Mutating an antibody Fv against a Clostridium phage head closure protein

The target was a phage head closure protein from Clostridium: MTNRFKIKSSDLKQIISIERLSSNRNDDGILVERYNEILNVRARVVNIDGNESNNNQVIQNKVKIEFYIRFNPLVEIKDSDRINFKNNYFNITYIDNLDNRNRWLKIKGVKIE

The starting Fv, numbered sequentially along each chain, was: VH: EVKLVESEGGLVQPGSSMKFSCTASGFDFDEYWMAWVRQVPGKGLEWVANINEDGSITDYLDSLKSRFIISRDNAKNILYLQMSSLKSEDTATYYCARETDIFGFDYWGQGTTLTVSS VL: DIVMTQSQKFMSTSVGDRVSVTCKASQNIRSSLAWYQQKPGQSPKALIYSASYRFSGVPDRFTGSGSGTDFTLTINNVQSEDLAYFCQQGREETFTFGGGTKLEIK

Backbone model:
């Protein structure tokens, strides 16, 4: 339908956390991995159904969400990061710097069940 | 160049009302949350209120919620703080500040002083 | 309400020193902490956001660290104009500031 996507600051109504996996050794010398928050930010959250093209057959019932945030030139968000939104966690599958203008990032996430 | 200029301060009696304005320039004013933060002489900083881009969302320090009103005029690039039923503890320097999406204040005005004294 | 505590109101130091300013949150705020500098007669200036990221134009002699409840601003090569530092939390749509730490330059 629409081929152009426009984001306004007033669309950023929700709050999400970007989390990054880090590794540290505990007191026993065992390598422990945990996610730590690297950014807490306002976002637009758009639900995307996982049943896109096969109405006769449900291929995958995964929850997919698009997150839109302002571009931050000081923090690079990586595909290996995850999103925490309202205590639900999402794997990042895709990060798009819309029109390569360094203004908005579109981040696709798939809910971790 | 981002610039925030608060209106002139004043000396008022307890129970009075006063309104501060803040004129913004050098950025797209209607794309940012704005805030008021005050500093009591010899004490730290205290957040007063903030307002989103179109003015549809406002939040206040709970103790000030009944007496202070934040508003904005995006056509004029002006942020306002209406203060009523003023008390001596409202004596402070009031700063206009631009709020970031990462919940901080990246640009501040030079401040304007309110003195509430009988 | 999240209370931010800067236990040292004053710290004596000399130009060129390395100084650590601490800030403690009354509850877990993860990374949602900012640091500000205030010089005499001036408004606050933003230094650090998200506990460890410098705002644009902030010298690398300022570094932020910590997460959860315990945070540190480290100032390398203290300068004569370095005066007061405030921490601030922005978790859960409220904002509270620490009481501030003032450097006394010998």
């Amino acid at each position: 339908m629409t081929n152009r996507f426009k984001i306004k600051s007033s669309d950023l109504k929700q709050i999400i956390s970007i989390e990054r996996l880090s590794s540290n050794r505990n007191d026993d010398g065992i390598l422990v991995e945990r996610y730590n928050e690297i950014l807490n930010v306002r976002a637009r959250v758009v639900n995307i159904d996982g049943n896109e093209s096969n109405n006769n057959q449900v291929i995958q019932n995964k929850v997919k969400i698009e997150f839109y945030i302002r571009f931050n030139p000081l923090v690079e968000i990586k595909d290996s990061d995850r999103i925490n939104f309202k205590n639900n966690y999402f794997n990042i599958t895709y990060i798009d710097n819309l029109d390569n203008r360094n203004r908005w990032l579109k981040i696709k996430g798939v809910k971790i069940e | 160049e981002v610039k925030l200029v608060e209106s002139e301060g004043g000396l008022v009696q307890p129970g009075s009302s006063m309104k501060f304005s803040c004129t913004a320039s050098g950025f797209d004013f209607d794309e940012y949350w704005m805030a008021w933060v005050r500093q009591v002489p010899g004490k730290g900083l205290e957040w007063v209120a903030n307002i989103n881009e179109d003015g549809s969302i406002t939040d206040y320090l709970d103790s000030l919620k009944s007496r202070f009103i934040i508003s904005r005029d995006n056509a004029k690039n002006i942020l306002y703080l209406q203060m009523s039923s003023l008390k001596s503890e409202d004596t402070a320097t009031y700063y206009c500040a631009r709020e970031t999406d990462i919940f901080g204040f990246d640009y501040w005005g030079q401040g304007t002083t309110l003195t509430v004294s009988s | 309400d999240i209370v931010m505590t800067q236990s040292q109101k004053f710290m004596s130091t000399s130009v060129g020193d390395r100084v650590s300013v601490t800030c403690k949150a009354s509850q877990n705020i993860r990374s949602s902490l900012a640091w500000y500098q205030q010089k005499p007669g001036q408004s606050p200036k933003a230094l650090i956001y998200s506990a460890s990221y410098r705002f644009s134009g902030v010298p690398d002699r300022f570094t932020g660290s910590g997460s959860g409840t315990d945070f540190t601003l480290t100032i390398n090569n203290v300068q004569s104009e370095d005066l007061a530092y405030f921490c601030q939390q922005g978790r859960e749509e409220t904002f509270t500031f620490g009481g501030g730490t003032k450097l006394e330059i010998k």

All structures and binding changes described here were computed from predicted interfaces rather than measured.

The first candidate changed heavy Ile102 to Leu in CDR-H3 and was expected to be a weaker binder than the starting design, which remained the baseline. Isoleucine had rested against target Leu39 and Val41, whereas the mutant could not be placed reliably. Leucine is similarly hydrophobic, so side-chain shape probably mattered.

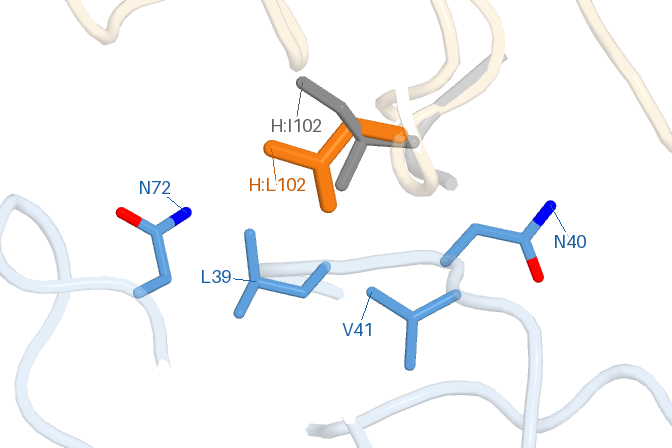
Heavy Ile102 to Leu, with the old side chain gray, the new one orange, and target Leu39, Asn40, Val41 and Asn72 blue. In every panel, a dashed line is a polar contact in that particular model; the discussion ignores those that don't recur across predictions.

Next door, heavy Phe103 to Lys was expected to reduce affinity. The ring had lain against target Ile15, Asn40, Val41 and Arg42, and no dependable complex emerged without it. A flexible cation plausibly suited this partly nonpolar patch beside an arginine poorly.

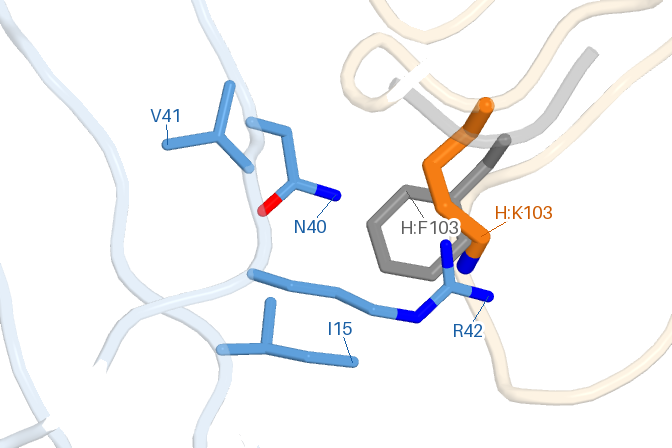
Heavy Phe103 to Lys, with target Ile15, Asn40, Val41 and Arg42.

Light Arg91 to Lys, in CDR-L3, gave an expected loss of affinity. Arginine had formed a salt bridge with target Glu37, and the mutant's binding geometry was uncertain. Because lysine kept the charge, arginine's reach or its forked hydrogen-bonding group may have been important.

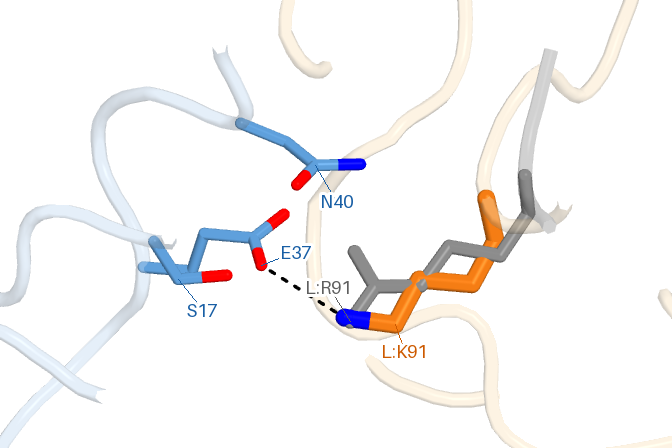
Light Arg91 to Lys, with target Ser17, Glu37 and Asn40.

The candidate carrying light Ile29 to Asp in CDR-L1 was expected to be a much weaker binder. Isoleucine had only grazed target Glu37, and the mutant had no trustworthy placement, so contacts explained little. Aspartate may have disturbed the loop's own packing or repelled that glutamate.

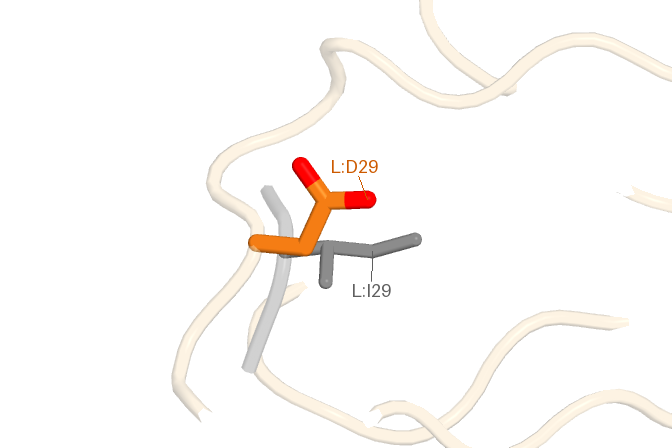
Light Ile29 to Asp, with no target residue close enough to draw.

In the same loop, light Ser32 to Lys was expected to reduce affinity sharply. Serine had made marginal contact with target Glu37 and Asn40. Although lysine could complement the acid, no convincing complex was predicted, perhaps because the longer side chain lacked room.

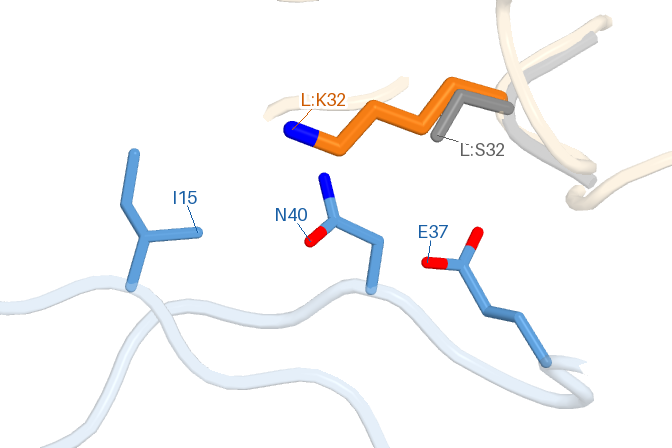
Light Ser32 to Lys, laid onto the earlier design's pose, with target Ile15, Glu37 and Asn40.

With heavy Phe103 to Arg, the Fv was expected to bind more weakly. The ring's contacts around target Ile15 and Val41 gave way to an uncertain arrangement. As with lysine, lost aromatic packing and positive charge near target Arg42 were likely causes.

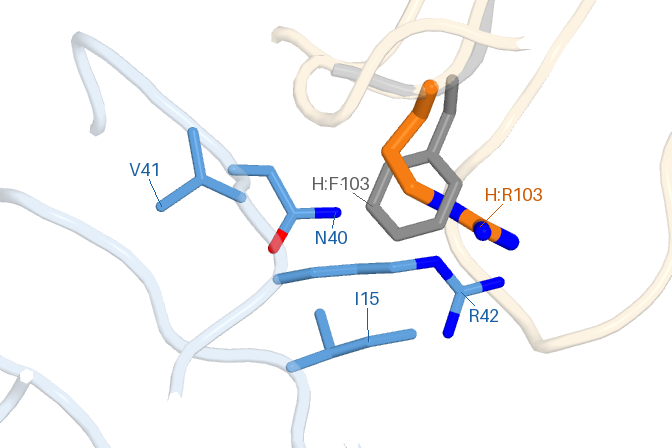
Heavy Phe103 to Arg, with target Ile15, Asn40, Val41 and Arg42.

The next candidate combined heavy Asn52 to Thr in CDR-H2 with light Ser50 to Thr in CDR-L2, and was expected to be a weaker binder. The asparagine had lacked a consistent target contact, while the serine had brushed target Ile38 and Leu39. The new interface was too uncertain to explain the loss, and neither mutation could be blamed individually.

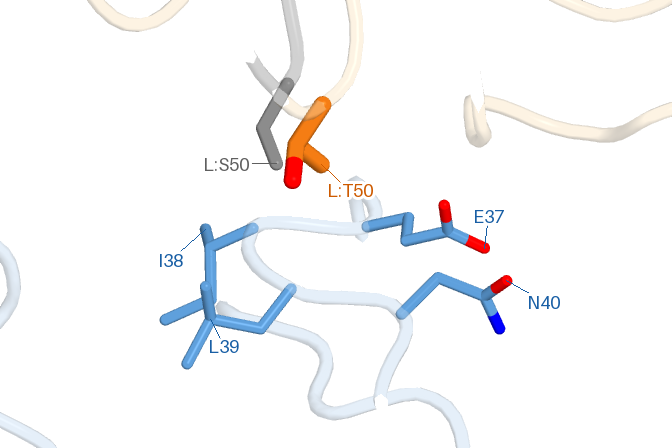
Light Ser50 to Thr, with target Glu37, Ile38, Leu39 and Asn40.

Light Tyr53 to Val, in CDR-L2, was expected to enhance affinity, and this candidate became the baseline. Valine preserved the contact with target Val75, suggesting that a compact hydrophobic group was sufficient. Elsewhere, heavy Glu53 gained a hydrogen bond to target Ser9 and contact with target Ser10, so the benefit may have been partly indirect.

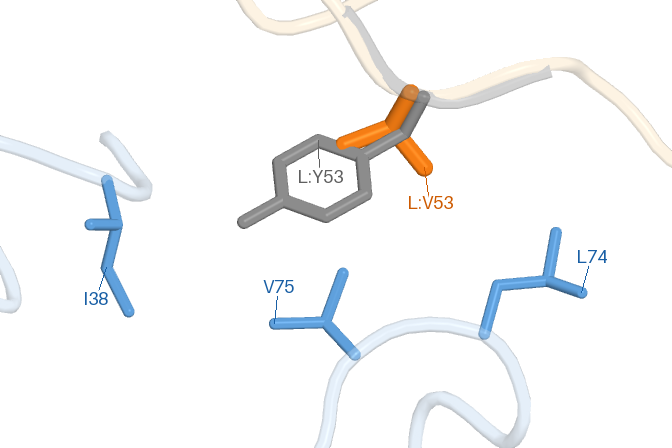
Light Tyr53 to Val, with target Ile38, Leu74 and Val75.

On that baseline, light Ser31 to Gly in CDR-L1 lowered the expected affinity. Serine had pressed against target Glu37 and hydrogen-bonded to it through both backbone and side chain, whereas glycine hardly reached it. Heavy Ile102 also lost contact with target Val41. Gains elsewhere, including a hydrogen bond from light Ser32 to target Glu37, apparently did not compensate.

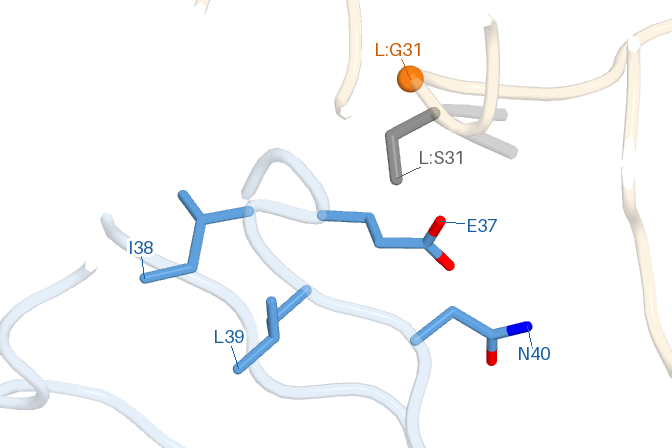
Light Ser31 to Gly, with target Glu37, Ile38, Leu39 and Asn40.

Changing light Arg91 to Ser was expected to reduce affinity greatly. Serine had neither the charge nor the length to bridge to target Glu37, and the complex could not be modelled reliably. Together with the lysine result, this suggested a specific preference for arginine.

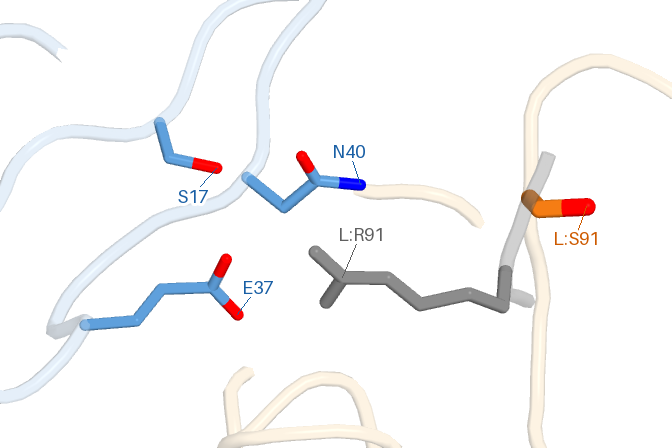
Light Arg91 to Ser, laid onto the earlier design's pose, with target Ser17, Glu37 and Asn40.

Light Ser50 to Met was expected to make a weaker binder. Where serine had skimmed the surface, methionine lay along target Glu37 through Asn40, and other new contacts appeared. However, backbone hydrogen bonds from heavy Glu31 to target Ser9 and heavy Thr100 to target Arg42 disappeared. The added bulk may have bought local packing at the expense of overall fit.

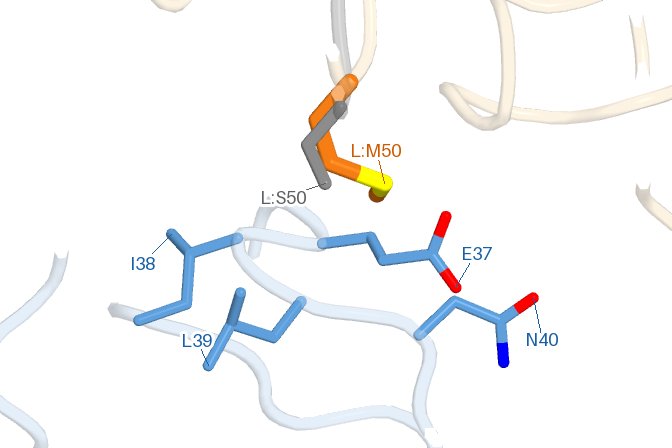
Light Ser50 to Met, with target Glu37, Ile38, Leu39 and Asn40.

The candidate with heavy Ile102 to Tyr was expected to be a stronger binder and became the baseline, retaining light Val53. Tyrosine kept the contacts with target Leu39 and Val41 while adding packing and a hydrogen bond with target Asn72. Its ring and hydroxyl seemed to suit a hydrophobic patch with a polar rim, a combination leucine could not offer.

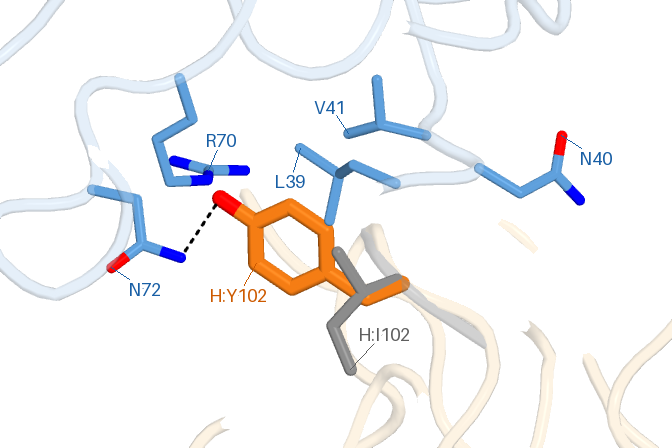
Heavy Ile102 to Tyr, with target Leu39, Val41, Arg70 and Asn72.

Heavy Phe103 to Arg, now beside that tyrosine, was expected to reduce affinity severely. Phenylalanine had still covered target Ile15 and Asn40 through Arg42, and its replacement left the binding mode unresolved. The neighboring ring apparently could not stand in for it.

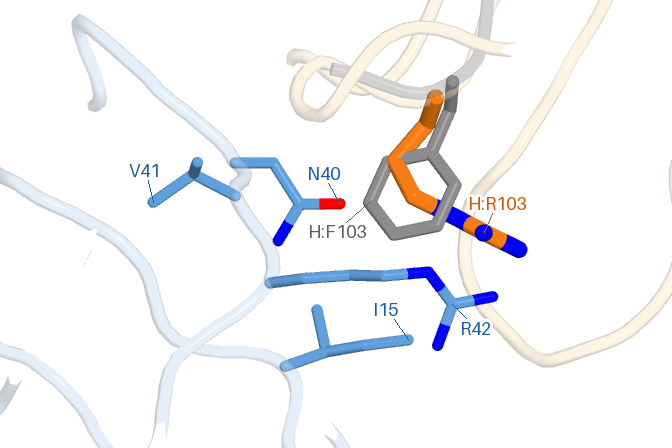
Heavy Phe103 to Arg, with target Ile15, Asn40, Val41 and Arg42.

Light Arg54 to Tyr, in CDR-L2, left the expected affinity essentially unchanged and was not kept. Both residues made only glancing contact with target Leu74, consistent with a peripheral position.

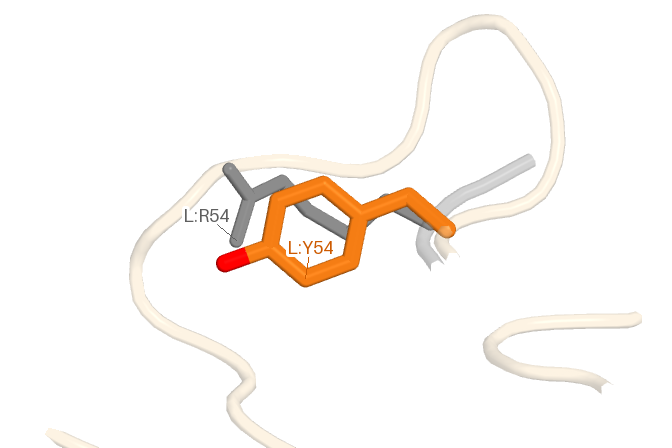
Light Arg54 to Tyr, with no target residue close enough to draw.

In CDR-H3, heavy Asp101 to Gln was expected to reduce affinity. Aspartate had formed a salt bridge with target Arg70 and nestled against target Arg42, sharing a backbone-to-backbone hydrogen bond. Glutamine merely rested against target Arg70, and heavy Thr100 lost its backbone bond to target Arg42. Removing the charge may therefore have shifted the loop as well.

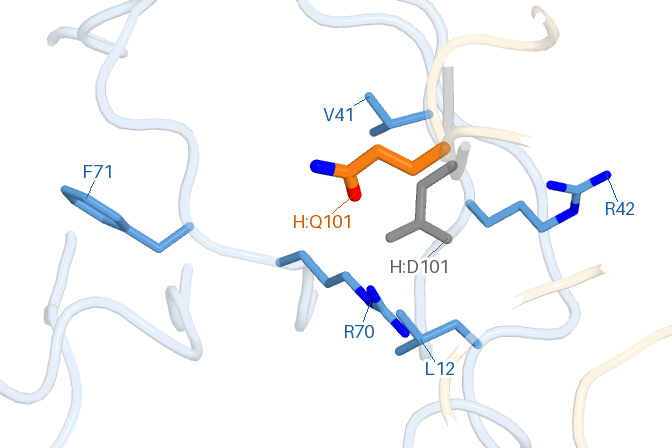
Heavy Asp101 to Gln, with target Leu12, Val41, Arg42, Arg70 and Phe71.

With heavy Asp101 to Asn, the candidate was expected to be a far weaker binder. The same salt bridge and backbone bonds vanished, as did the hydrogen bond from heavy Glu53 to target Ser9. Asparagine still touched target Arg70 and closely matches aspartate in size, which pointed to negative charge as the missing feature.

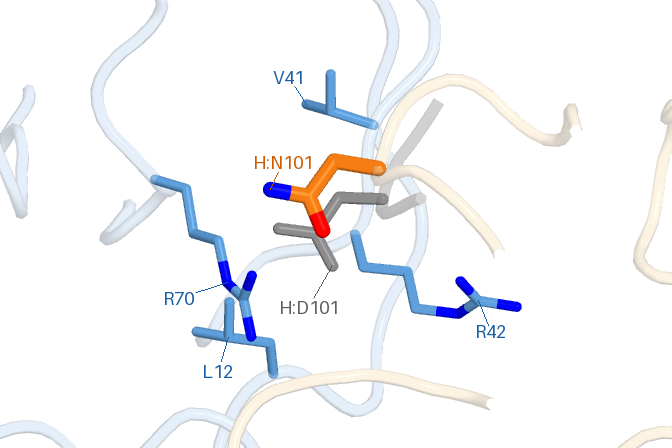
Heavy Asp101 to Asn, with target Leu12, Val41, Arg42 and Arg70.

Heavy Glu53 to Gln and heavy Ser56 to Asp, made together in CDR-H2, were expected to enhance affinity greatly, and both entered the baseline. Like glutamate, glutamine lay against target Ser9 and Ser10, with its hydrogen bond now going to the former's backbone. Aspartate formed a salt bridge with target Lys13, where serine had lacked a steady partner. Heavy Tyr32 also met target Arg70, although some CDR-H3 contacts with target Arg42 were lost. The new charge pair plausibly helped, but neither mutation was tested alone.

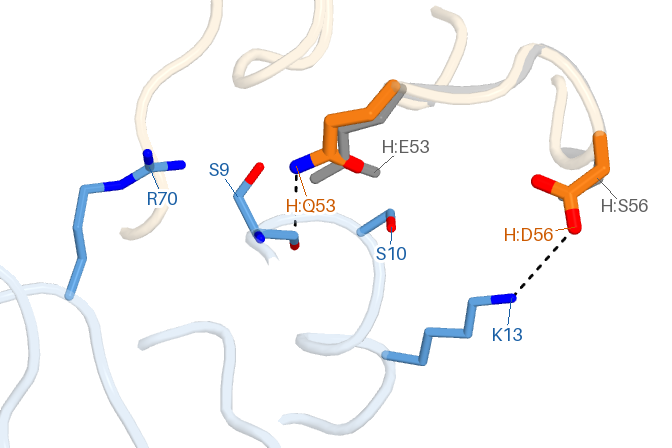
Heavy Glu53 to Gln and Ser56 to Asp, with target Ser9, Ser10, Lys13 and Arg70.

On this baseline, heavy Phe103 to Arg was expected to weaken binding and was not retained. Of the ring's contacts, arginine kept only target Ile15, and its charge sat close to target Arg42. This supported the earlier inference of lost packing combined with repulsion.

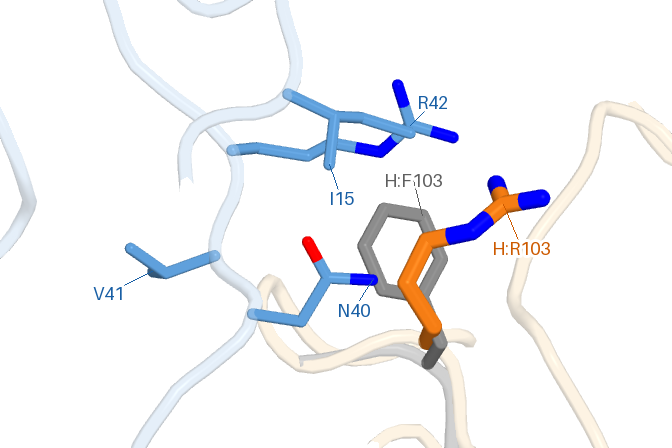
Heavy Phe103 to Arg, with target Ile15, Asn40, Val41 and Arg42.

The best design overall combined light Tyr53 to Val with heavy Glu53 to Gln, Ser56 to Asp and Ile102 to Tyr, and was expected to be a much stronger binder than the start. Its sequence was: VH: EVKLVESEGGLVQPGSSMKFSCTASGFDFDEYWMAWVRQVPGKGLEWVANINQDGDITDYLDSLKSRFIISRDNAKNILYLQMSSLKSEDTATYYCARETDYFGFDYWGQGTTLTVSS VL: DIVMTQSQKFMSTSVGDRVSVTCKASQNIRSSLAWYQQKPGQSPKALIYSASVRFSGVPDRFTGSGSGTDFTLTINNVQSEDLAYFCQQGREETFTFGGGTKLEIK

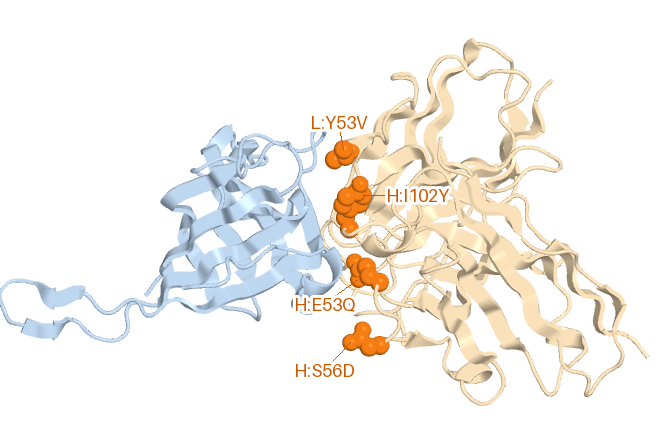
The final complex, with the target pale blue, the binder pale orange and the mutated side chains as orange spheres.

For this target, the predictions favored acidic heavy-chain residues facing its basic side chains: heavy Asp101 at target Arg70, heavy Asp56 at target Lys13 (introduced together with heavy Gln53), and the never-mutated heavy Glu99 at target Arg42. They also favored aromatic packing, with heavy Phe103 over target Ile15 and Val41, and heavy Tyr102 against target Leu39. That tyrosine's contacts with target Val41 and Asn72 did not persist in the final model, so its hydrogen bond was a less secure lesson.

On the light chain, the predictions favored holding target Glu37 with the charge of light Arg91 and the hydrogen bonds of light Ser31. They preferred a compact hydrophobic residue at light position 53, against target Val75, and retention of light Ile29 and the small light Ser32 and Ser50. The changes to avoid were positive charge at heavy 103, loss of charge at heavy 101, an acid at light 29 and long side chains at light 32 or 50. Even conservative replacements, leucine at heavy 102 and lysine at light 91, were expected to reduce affinity.